Engineer: The target is the Holliday junction nuclease RuvC from Microbacterium, possibly a single domain of it.
Target sequence: MTVVLGVDPSLTTSGCALVKFGGAADAWGPTWETWRGLGVKPDVESTATSFRRMRLMLTEILAFVPPRLDLSVVEGPSMGSKHAALADERAGLRWLLVSQLIARGPVVVVSPNTRQALSGVGPIPRGTTPRKRKQMVTEAVRAMLPDVRVPDDNVADAVAMAAAGGYALGLDLPYGAKQISAHSNVAWPVIER
Starting binder: MLSEEQQDEILQDFKQEILNSDASPELIAKFIKKIENLEASDDGEEAKDRVLKKLRYALDIFQ

Backbone model:
């Protein structure tokens, strides 16, 4: 049985998706689990409270992650985000998460642009608001995997990444040419069976 | 008897206490025992199990 995790880490709301496929369960198709990590904001900002915030988010994400994974796919930073608010703390959270996941199996980091292309969303018009863009991506993921519980855009992003990692390991998906092209540009690890 | 909503509130209270304190294992263990000792409604049983998983994992993270 192949087990793939997708995560969109965030200090406020993280999206998480786990897909299991192959082995004796092939006749039933893949099994999906989705969840969210809900963050908290400190009353007083300090190095210590920022670190506790990150560690609490790790708990939210990792509590439901199995001890062994065939692949984890994690959303990385955009090239333009290094001056954004909390950019240092977001990078810290991501590397703390990666440090935990790499002990469980291979980890791939995927840019937000690549993750968006993997979602199957169509062309996004110039000037589209961030809110509308996220709605379009969420709708594309729901269309690709209609039996998966996708309550919001955070989970949609995680499902897109878990699906992409699954596809690299043989998961059957209705990918179109754009998704196949985006997928081919990711350096997927060589997985020993 | 705890509903799913009440269990979410307790988890948020726990996260605030951890955030504003030294995050001791004793504090985490107190919350685990509090949740374990509360009876859940039919709607809340799955949420109780998920909250307990989070709290037990927090012992590992906060050592």
């Amino acid at each position: 049985m192949t087990v793939v995790l997708g995560v969109d880490p965030s200090l406020t709301t993280s999206g998480c998706a786990l897909v299991k496929f192959g082995g004796a369960a092939d006749a039933w198709g893949p099994t999906w689990e989705t969840w969210r990590g809900l963050g908290v904001k400190p009353d007083v900002e300090s190095t210590a409270t920022s670190f506790r915030r990150m560690r609490l988010m790790l708990t939210e994400i990792l509590a439901f992650v199995p001890p062994r994974l065939d692949l984890s796919v994690v959303e990385g930073p955009s090239m333009g985000s290094k001056h954004a608010a909390l950019a240092d703390e977001r990078a810290g959270l991501r590397w703390l998460l990666v440090s935990q996941l790499i002990a469980r199996g291979p980890v791939v980091v995927v840019s937000p642009n690549t993750r968006q292309a993997l979602s199957g969303v169509g062309p996004i018009p110039r000037g589209t608001t961030p809110r509308k863009r996220k709605q379009m991506v969420t709708e594309a993921v729901r269309a690709m995997l209609p039996d998966v519980r996708v309550p919001d855009d955070n989970v949609a992003d995680a499902v897109a990444m878990a699906a992409a990692g699954g596809y690299a390991l043989g998961l059957d998906l209705p990918y179109g040419a754009k998704q196949i092209s985006a997928h081919s540009n990711v350096a997927w690890p060589v997985i020993e069976r | 008897m705890l509903s799913e909503e009440q269990q979410d509130e307790i988890l948020q209270d726990f996260k605030q206490e951890i955030l504003n304190s030294d995050a001791s294992p004793e504090l985490i263990a107190k919350f685990i025992k509090k949740i374990e000792n509360l009876e859940a409604s039919d709607d809340g049983e799955e949420a109780k199990d998920r909250v307990l998983k989070k709290l037990r994992y927090a012992l590992d993270i906060f050592q």
Both the structures and the binding outcomes discussed here are computed from models of target and binder together, not measured. The starting binder is the first reference. Candidate one is L to R at position 19. L19 sits in the binder's first helix, packing on V40, P42, T49, R52, R53 and L56 of the target, while its backbone hydrogen-bonds to R52. Ranked against the reference, which is predicted to bind more strongly?

Analyst: The reference, by a wide margin in the predictions, so L19 stays. With R19 the model can't settle on a placement against the target. A likely reason is charge: arginine puts a positive group where leucine was nonpolar, close to the target's own R52 and R53.

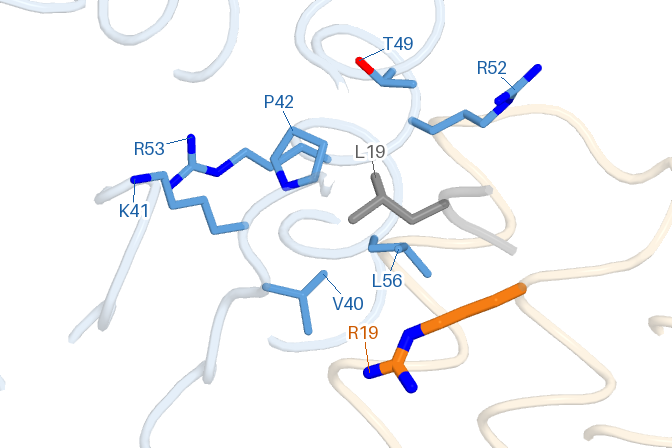
Close-up of L19R laid onto the earlier design's pose, with the old side chain in gray, the new one in orange and target residues V40, K41, P42, T49, R52, R53 and L56 in blue. In every panel, a dashed line is a polar contact in that particular model; the text goes by what most predictions agree on, which may be fewer bonds.

Engineer: Next is A to V at position 58, in the binder's third helix. A58 makes only slight contact with the target's T59. Does the V58 variant bind more tightly than the reference?

Analyst: No; binding is predicted to be much weaker, and A58 is kept. The modelled complex loses its reliable pose altogether. Valine is only a little larger than alanine, so one inference is that this spot has little room for extra bulk.

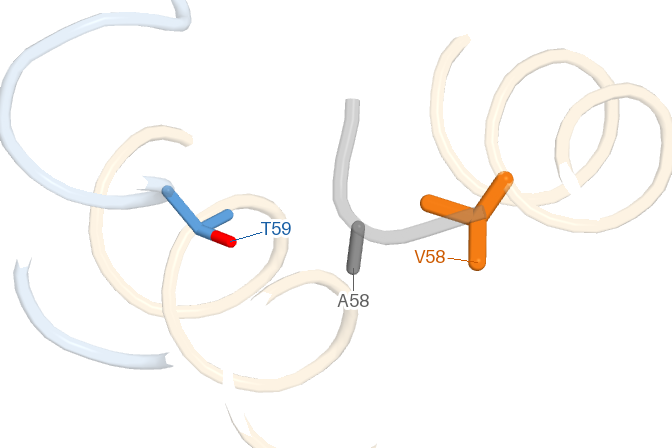
Close-up of A58V laid onto the earlier design's pose, with target residue T59.

Engineer: Now F to Y at position 62, near the end of the third helix. F62 lays its aromatic ring on the target's R52, R55 and L56. If we introduce this substitution, should we expect the binder to improve?

Analyst: No, the predictions point to a decline, so F62 remains in the reference. Y62 has no trustworthy placement. Tyrosine keeps the ring and adds a hydroxyl, so the added polar group is probably unwelcome in this contact.

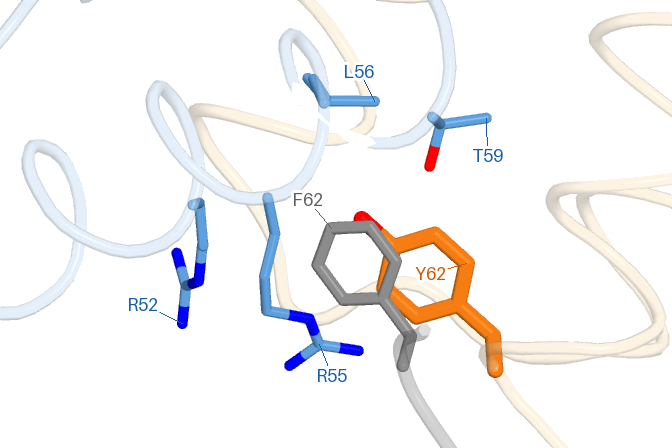
Close-up of F62Y, with target residues R52, R55, L56 and T59.

Engineer: Back to position 19, this time L to P. The reference still has L19 packed on V40, P42, T49, R52, R53 and L56, with its backbone bonded to R52. What's the verdict?

Analyst: Unfavourable, with much weaker predicted binding; L19 stays. Again no dependable pose emerges. Proline lacks the backbone NH of other residues and tends to disrupt helices, which may be the trouble in the middle of this interface.

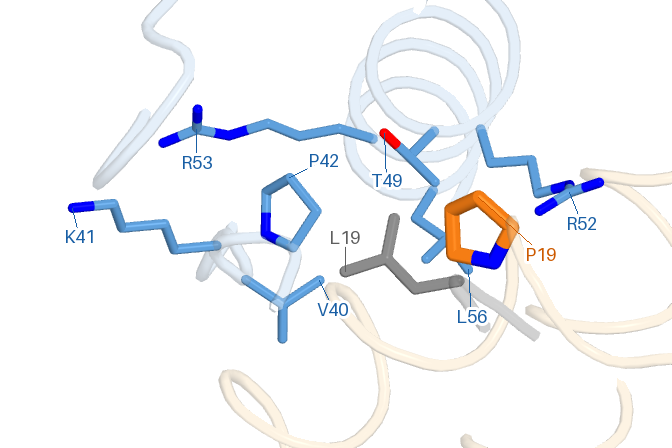
Close-up of L19P laid onto the earlier design's pose, with target residues V40, K41, P42, T49, R52, R53 and L56.

Engineer: The next candidate is Y to T at position 57, in the third helix. Y57 packs on the target's T59, L62 and A63 and hydrogen-bonds to R104. Gain, loss or neutral?

Analyst: Gain, as predicted, and T57 is carried into the new reference. T57 gives up the bond to R104 but still packs on T59, L62 and A63. Nearby, the binder's K54 now also packs on A63, and its I61 on L58. The smaller side chain may let its neighbours sit closer to the target.

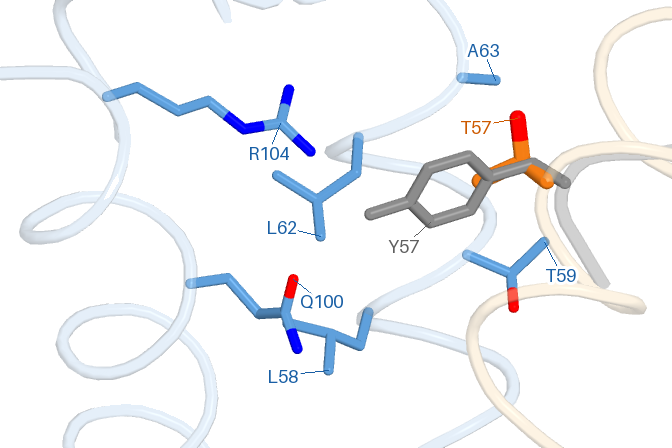
Close-up of Y57T, with target residues L58, T59, L62, A63, Q100 and R104.

Engineer: With T57 in place, consider K to F at position 54, also in the third helix. K54 packs on E60, A63 and F64 of the target and forms a salt bridge with E60. Which ranks higher, the variant or the reference?

Analyst: Neither; they are predicted to be about equivalent, and K54 is kept. F54 packs on T59 and E60 but can't form the salt bridge. Elsewhere on the binder, K15 loses its hydrogen bond to the backbone of L38 and its packing on E60. In return, the backbone of I18 bonds to R52, L19 packs on K41, and N20 bonds to the backbone of D43. These gains and losses may roughly cancel.

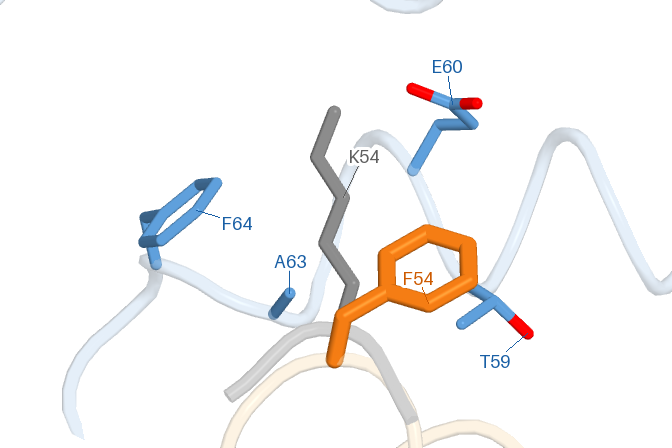
Close-up of K54F, with target residues T59, E60, A63 and F64.

Engineer: What about R to K at position 50, at the start of the third helix's contacts? R50 packs on the target's F64. Does K50 bind more tightly than the reference?

Analyst: No, predicted binding is essentially unchanged, so R50 stays. K50 packs on F64 just as R50 did. Both side chains are long and positively charged, which probably explains the small difference.

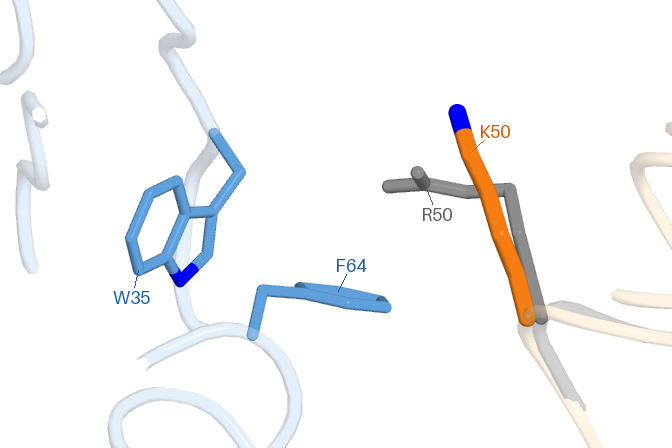
Close-up of R50K, with target residues W35 and F64.

Engineer: Then Q to F at position 12, in the first helix. Q12 only grazes the target's V40. Should we expect an improvement?

Analyst: No, the prediction shows no meaningful change, and Q12 remains. F12 finds no lasting contact with the target. The binder's I18 gains a backbone bond to R52 and N20 gains a bond to D43, yet neither translates into a predicted advantage. Here position 12 seems to lie at the margin of the interface.

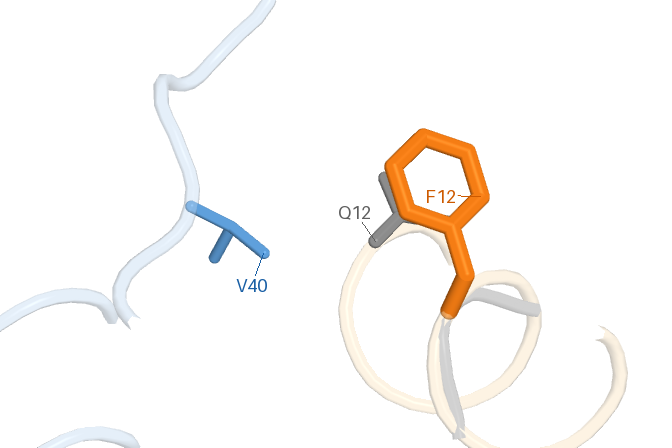
Close-up of Q12F, with target residue V40.

Engineer: Position 62 again, now F to D. In the reference, F62 still packs on R52, R55 and L56. What's the verdict?

Analyst: Unfavourable: predicted binding is far weaker, and F62 stays. The model finds no convincing pose for D62. The two target arginines might seem to invite a negative charge, but aspartate is small and has no ring to pack on them, and that loss probably matters more.

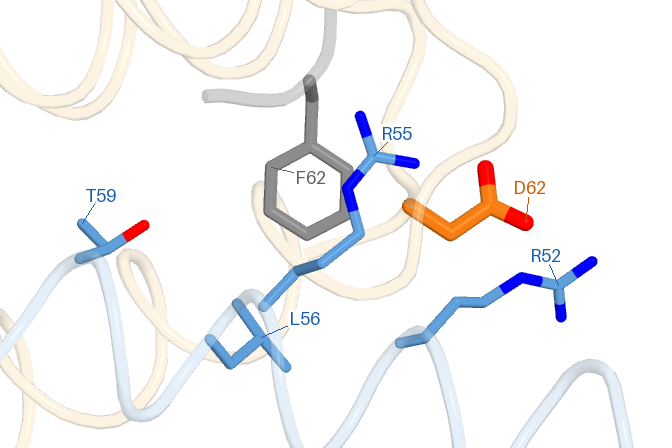
Close-up of F62D laid onto the earlier design's pose, with target residues R52, R55, L56 and T59.

Engineer: The next candidate is K to R at position 53, in the third helix, where K53 packs on the target's F64. How would you label it?

Analyst: Neutral, by prediction, so K53 is retained. R53 keeps the packing on F64 and adds a hydrogen bond to the backbone of A63. That extra bond brings no predicted benefit; the conserved charge and similar length may be why little changes.

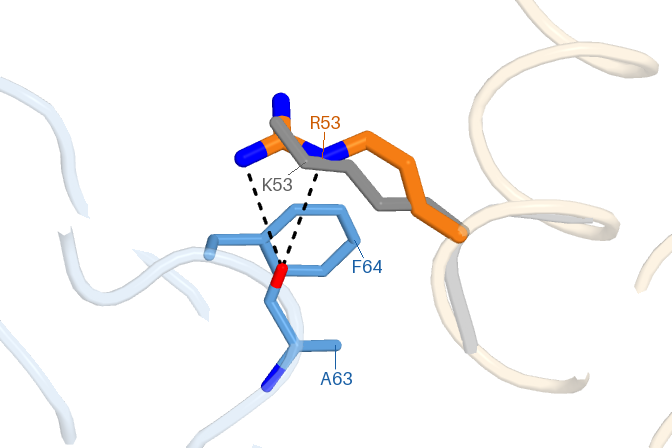
Close-up of K53R, with target residues A63 and F64.

Engineer: Position 19 once more, L to A. In the current reference, L19 packs on V40, P42, R52 and R53, and its backbone bonds to R52. Which is predicted to bind more strongly?

Analyst: The variant, so A19 joins T57 in the new reference. A19 packs only on P42 but keeps the backbone bond to R52. Around it, the binder's Q12 now bonds to the backbone of G39, I18 makes a backbone bond to R52, and N20 bonds to the backbone of D43. A small nonpolar residue may let these neighbours approach more closely.

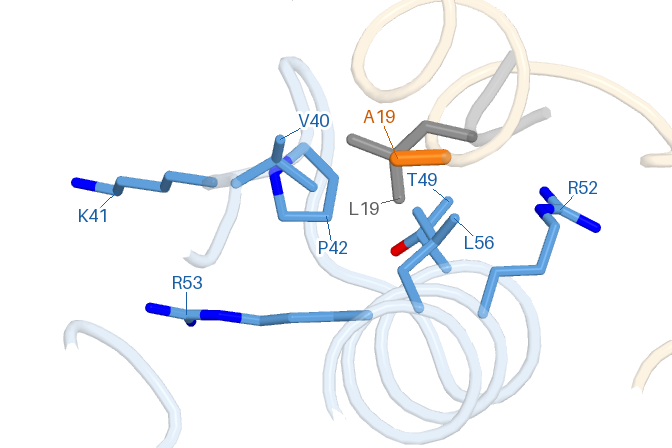
Close-up of L19A, with target residues V40, K41, P42, T49, R52, R53 and L56.

Engineer: Next door is N to H at position 20, at the end of the first helix. N20 packs on the target's D43 and hydrogen-bonds to both its side chain and its backbone. Does H20 bind more tightly than the reference?

Analyst: No; it is predicted to bind far less tightly, and N20 stays. H20 still packs on D43 and bonds to its side chain, but loses the backbone bond. The binder also loses Q12's bond to G39, Q16's bond to the backbone of K41 and K15's packing on L56. A new salt bridge from R50 to the target's E33 doesn't make up for this. Histidine's bulkier ring probably fits less well here.

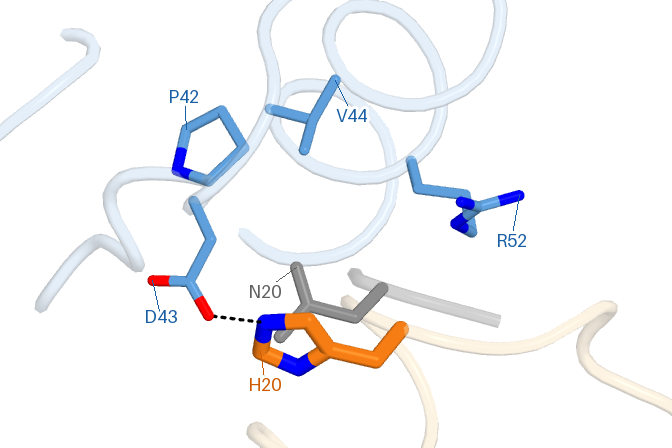
Close-up of N20H, with target residues P42, D43, V44 and R52.

Engineer: Let's return to R to K at position 50, now with A19 in the reference. R50 still packs on F64. Should we expect the binder to improve this time?

Analyst: Yes, improvement is predicted, and K50 is carried forward. Yet K50 packs on F64 exactly as R50 did, so the contacts don't explain the gain. The same substitution made no real difference when position 19 was leucine, so its effect may depend on the surrounding sequence.

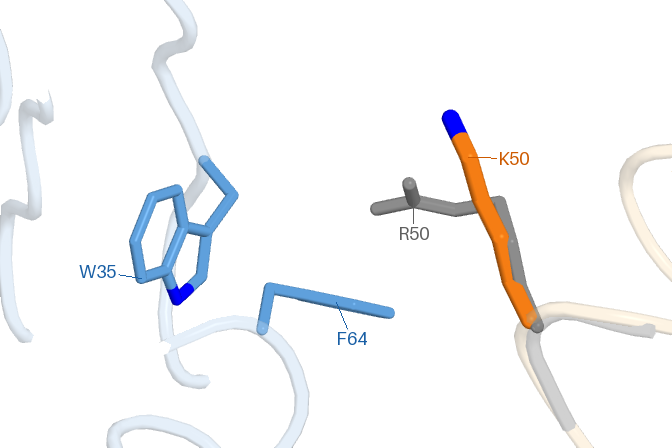
Close-up of R50K, with target residues W35 and F64.

Engineer: Now L to K at position 11, in the first helix. L11 has only a faint contact with the target's E60. What's the verdict?

Analyst: Unfavourable, with much weaker binding predicted; L11 is kept. K11 makes no stable contact with the target, despite its charge being opposite to that of E60, and K15 loses its packing on L56. Those changes look too small to account for the drop. Perhaps the nonpolar L11 helps hold the binder itself together, though the contacts can't show that.

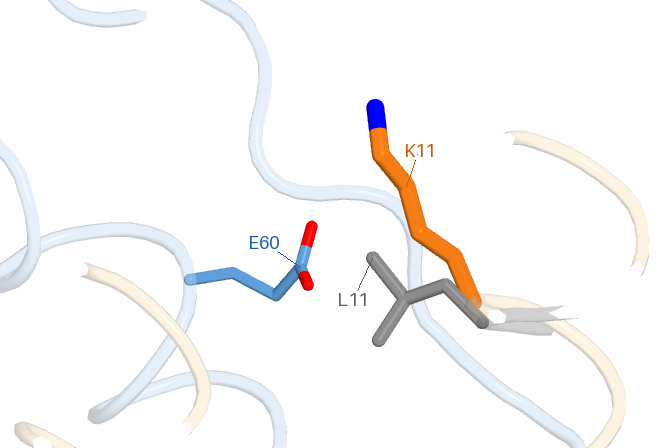
Close-up of L11K, with target residue E60.

Engineer: K to F at position 54 deserves another look in this reference, where K54 packs on E60 and F64 and has a salt bridge with E60. Gain, loss or neutral?

Analyst: Loss, according to the predictions, so K54 stays. F54 packs on T59 and E60 without the salt bridge. A19 picks up packing on V40, but K15 loses its bond to the backbone of L38 and its packing on L56 and E60. Losing the charge opposite E60 is a likely cost, one that was apparently offset in the earlier reference.

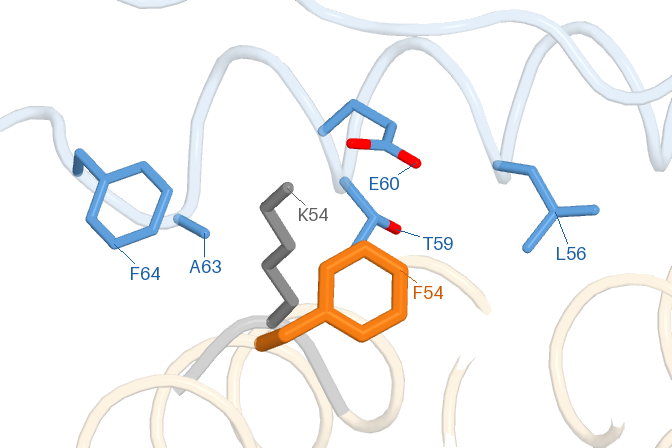
Close-up of K54F, with target residues L56, T59, E60, A63 and F64.

Engineer: And K to H at the same position, 54, starting from the same contacts with E60 and F64? Which is predicted to be stronger?

Analyst: The reference, by a large margin, so K54 holds its place. H54 packs on A63 and F64 but has no salt bridge with E60. K15's packing on L56 and Q16's bond to the backbone of K41 also disappear. Histidine is shorter than lysine and mostly uncharged at neutral pH, so it is probably a poorer partner for E60.

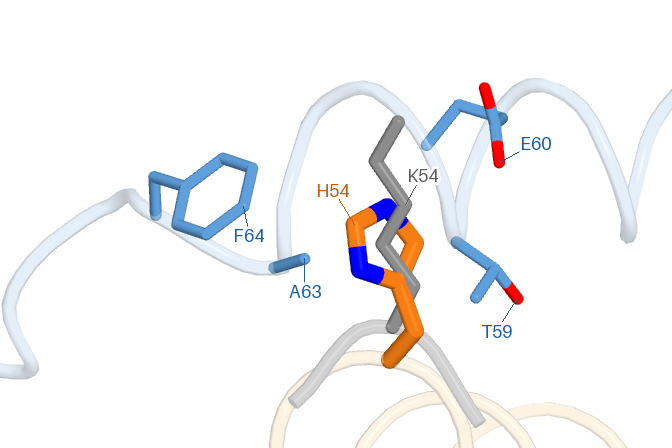
Close-up of K54H, with target residues T59, E60, A63 and F64.

Engineer: One more substitution at position 19: A to Q. A19's contact in the reference is its backbone bond to R52. Does Q19 bind more tightly?

Analyst: No; binding is predicted to be far weaker, and A19 stays. The model offers no stable pose for Q19. Glutamine is both longer and more polar than alanine, and either property could be the problem.

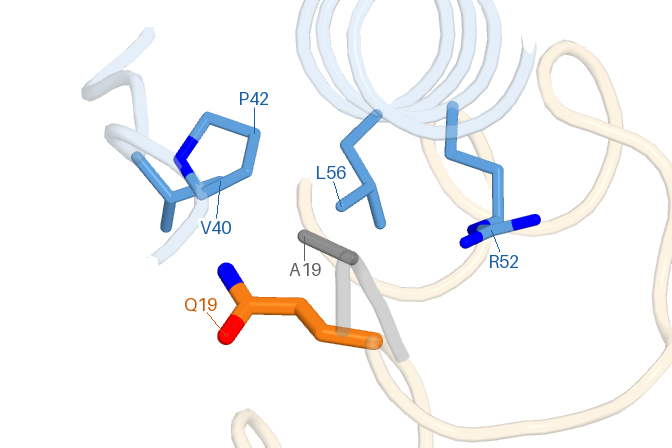
Close-up of A19Q laid onto the earlier design's pose, with target residues V40, P42, R52 and L56.

Engineer: So where does the reference end up?

Analyst: The overall best carries three substitutions, L19A, R50K and Y57T, and is predicted to bind far more strongly than the starting binder.
Final binder: MLSEEQQDEILQDFKQEIANSDASPELIAKFIKKIENLEASDDGEEAKDKVLKKLRTALDIFQ

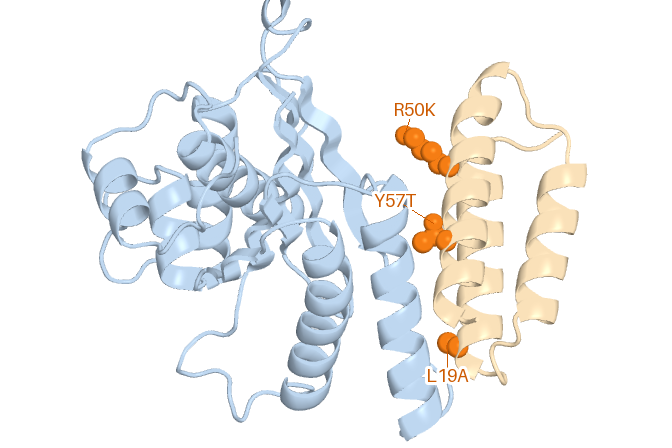
The whole final complex, with the target in pale blue, the binder in pale orange and the side chains that differ from the start shown as orange spheres.

Engineer: What does this target want from a binder?

Analyst: The predictions favor two binder helices that combine nonpolar packing with well-placed charge and hydrogen bonds. On the third helix, position 62 wants a plain aromatic ring against R52, R55 and L56; a hydroxyl is predicted to hurt, and a small acid to hurt far more. Beside it, I61 packs on R55, L58 and T59, though no replacement was tried. Position 57 favors threonine over tyrosine, and position 58 favors alanine over the bulkier valine.

Position 54 favors lysine, facing E60. Phenylalanine ranges from neutral to worse depending on the background, and histidine is much worse. K15 also pairs with E60 but is untested. Positions 50 and 53 accept either lysine or arginine against F64, with lysine at 50 favored only once A19 is present.

On the first helix, position 19 wants a small nonpolar residue. Alanine is predicted to beat leucine, while arginine, glutamine and proline all fare badly. N20 suits D43 better than histidine does. Q12 and Q16 bond to the backbones of G39 and K41 in the final model, but Q12 was challenged only before it made that bond, when phenylalanine was neutral, and Q16 never was. L11 is best left nonpolar, for reasons its contacts don't reveal.

What to avoid, then, is added bulk at 58, polar or charged side chains at 19, polar groups at 62, and the loss of lysine's charge at 54. Because the same substitution can score differently in a new background, it is worth retesting neutral ones after the reference changes.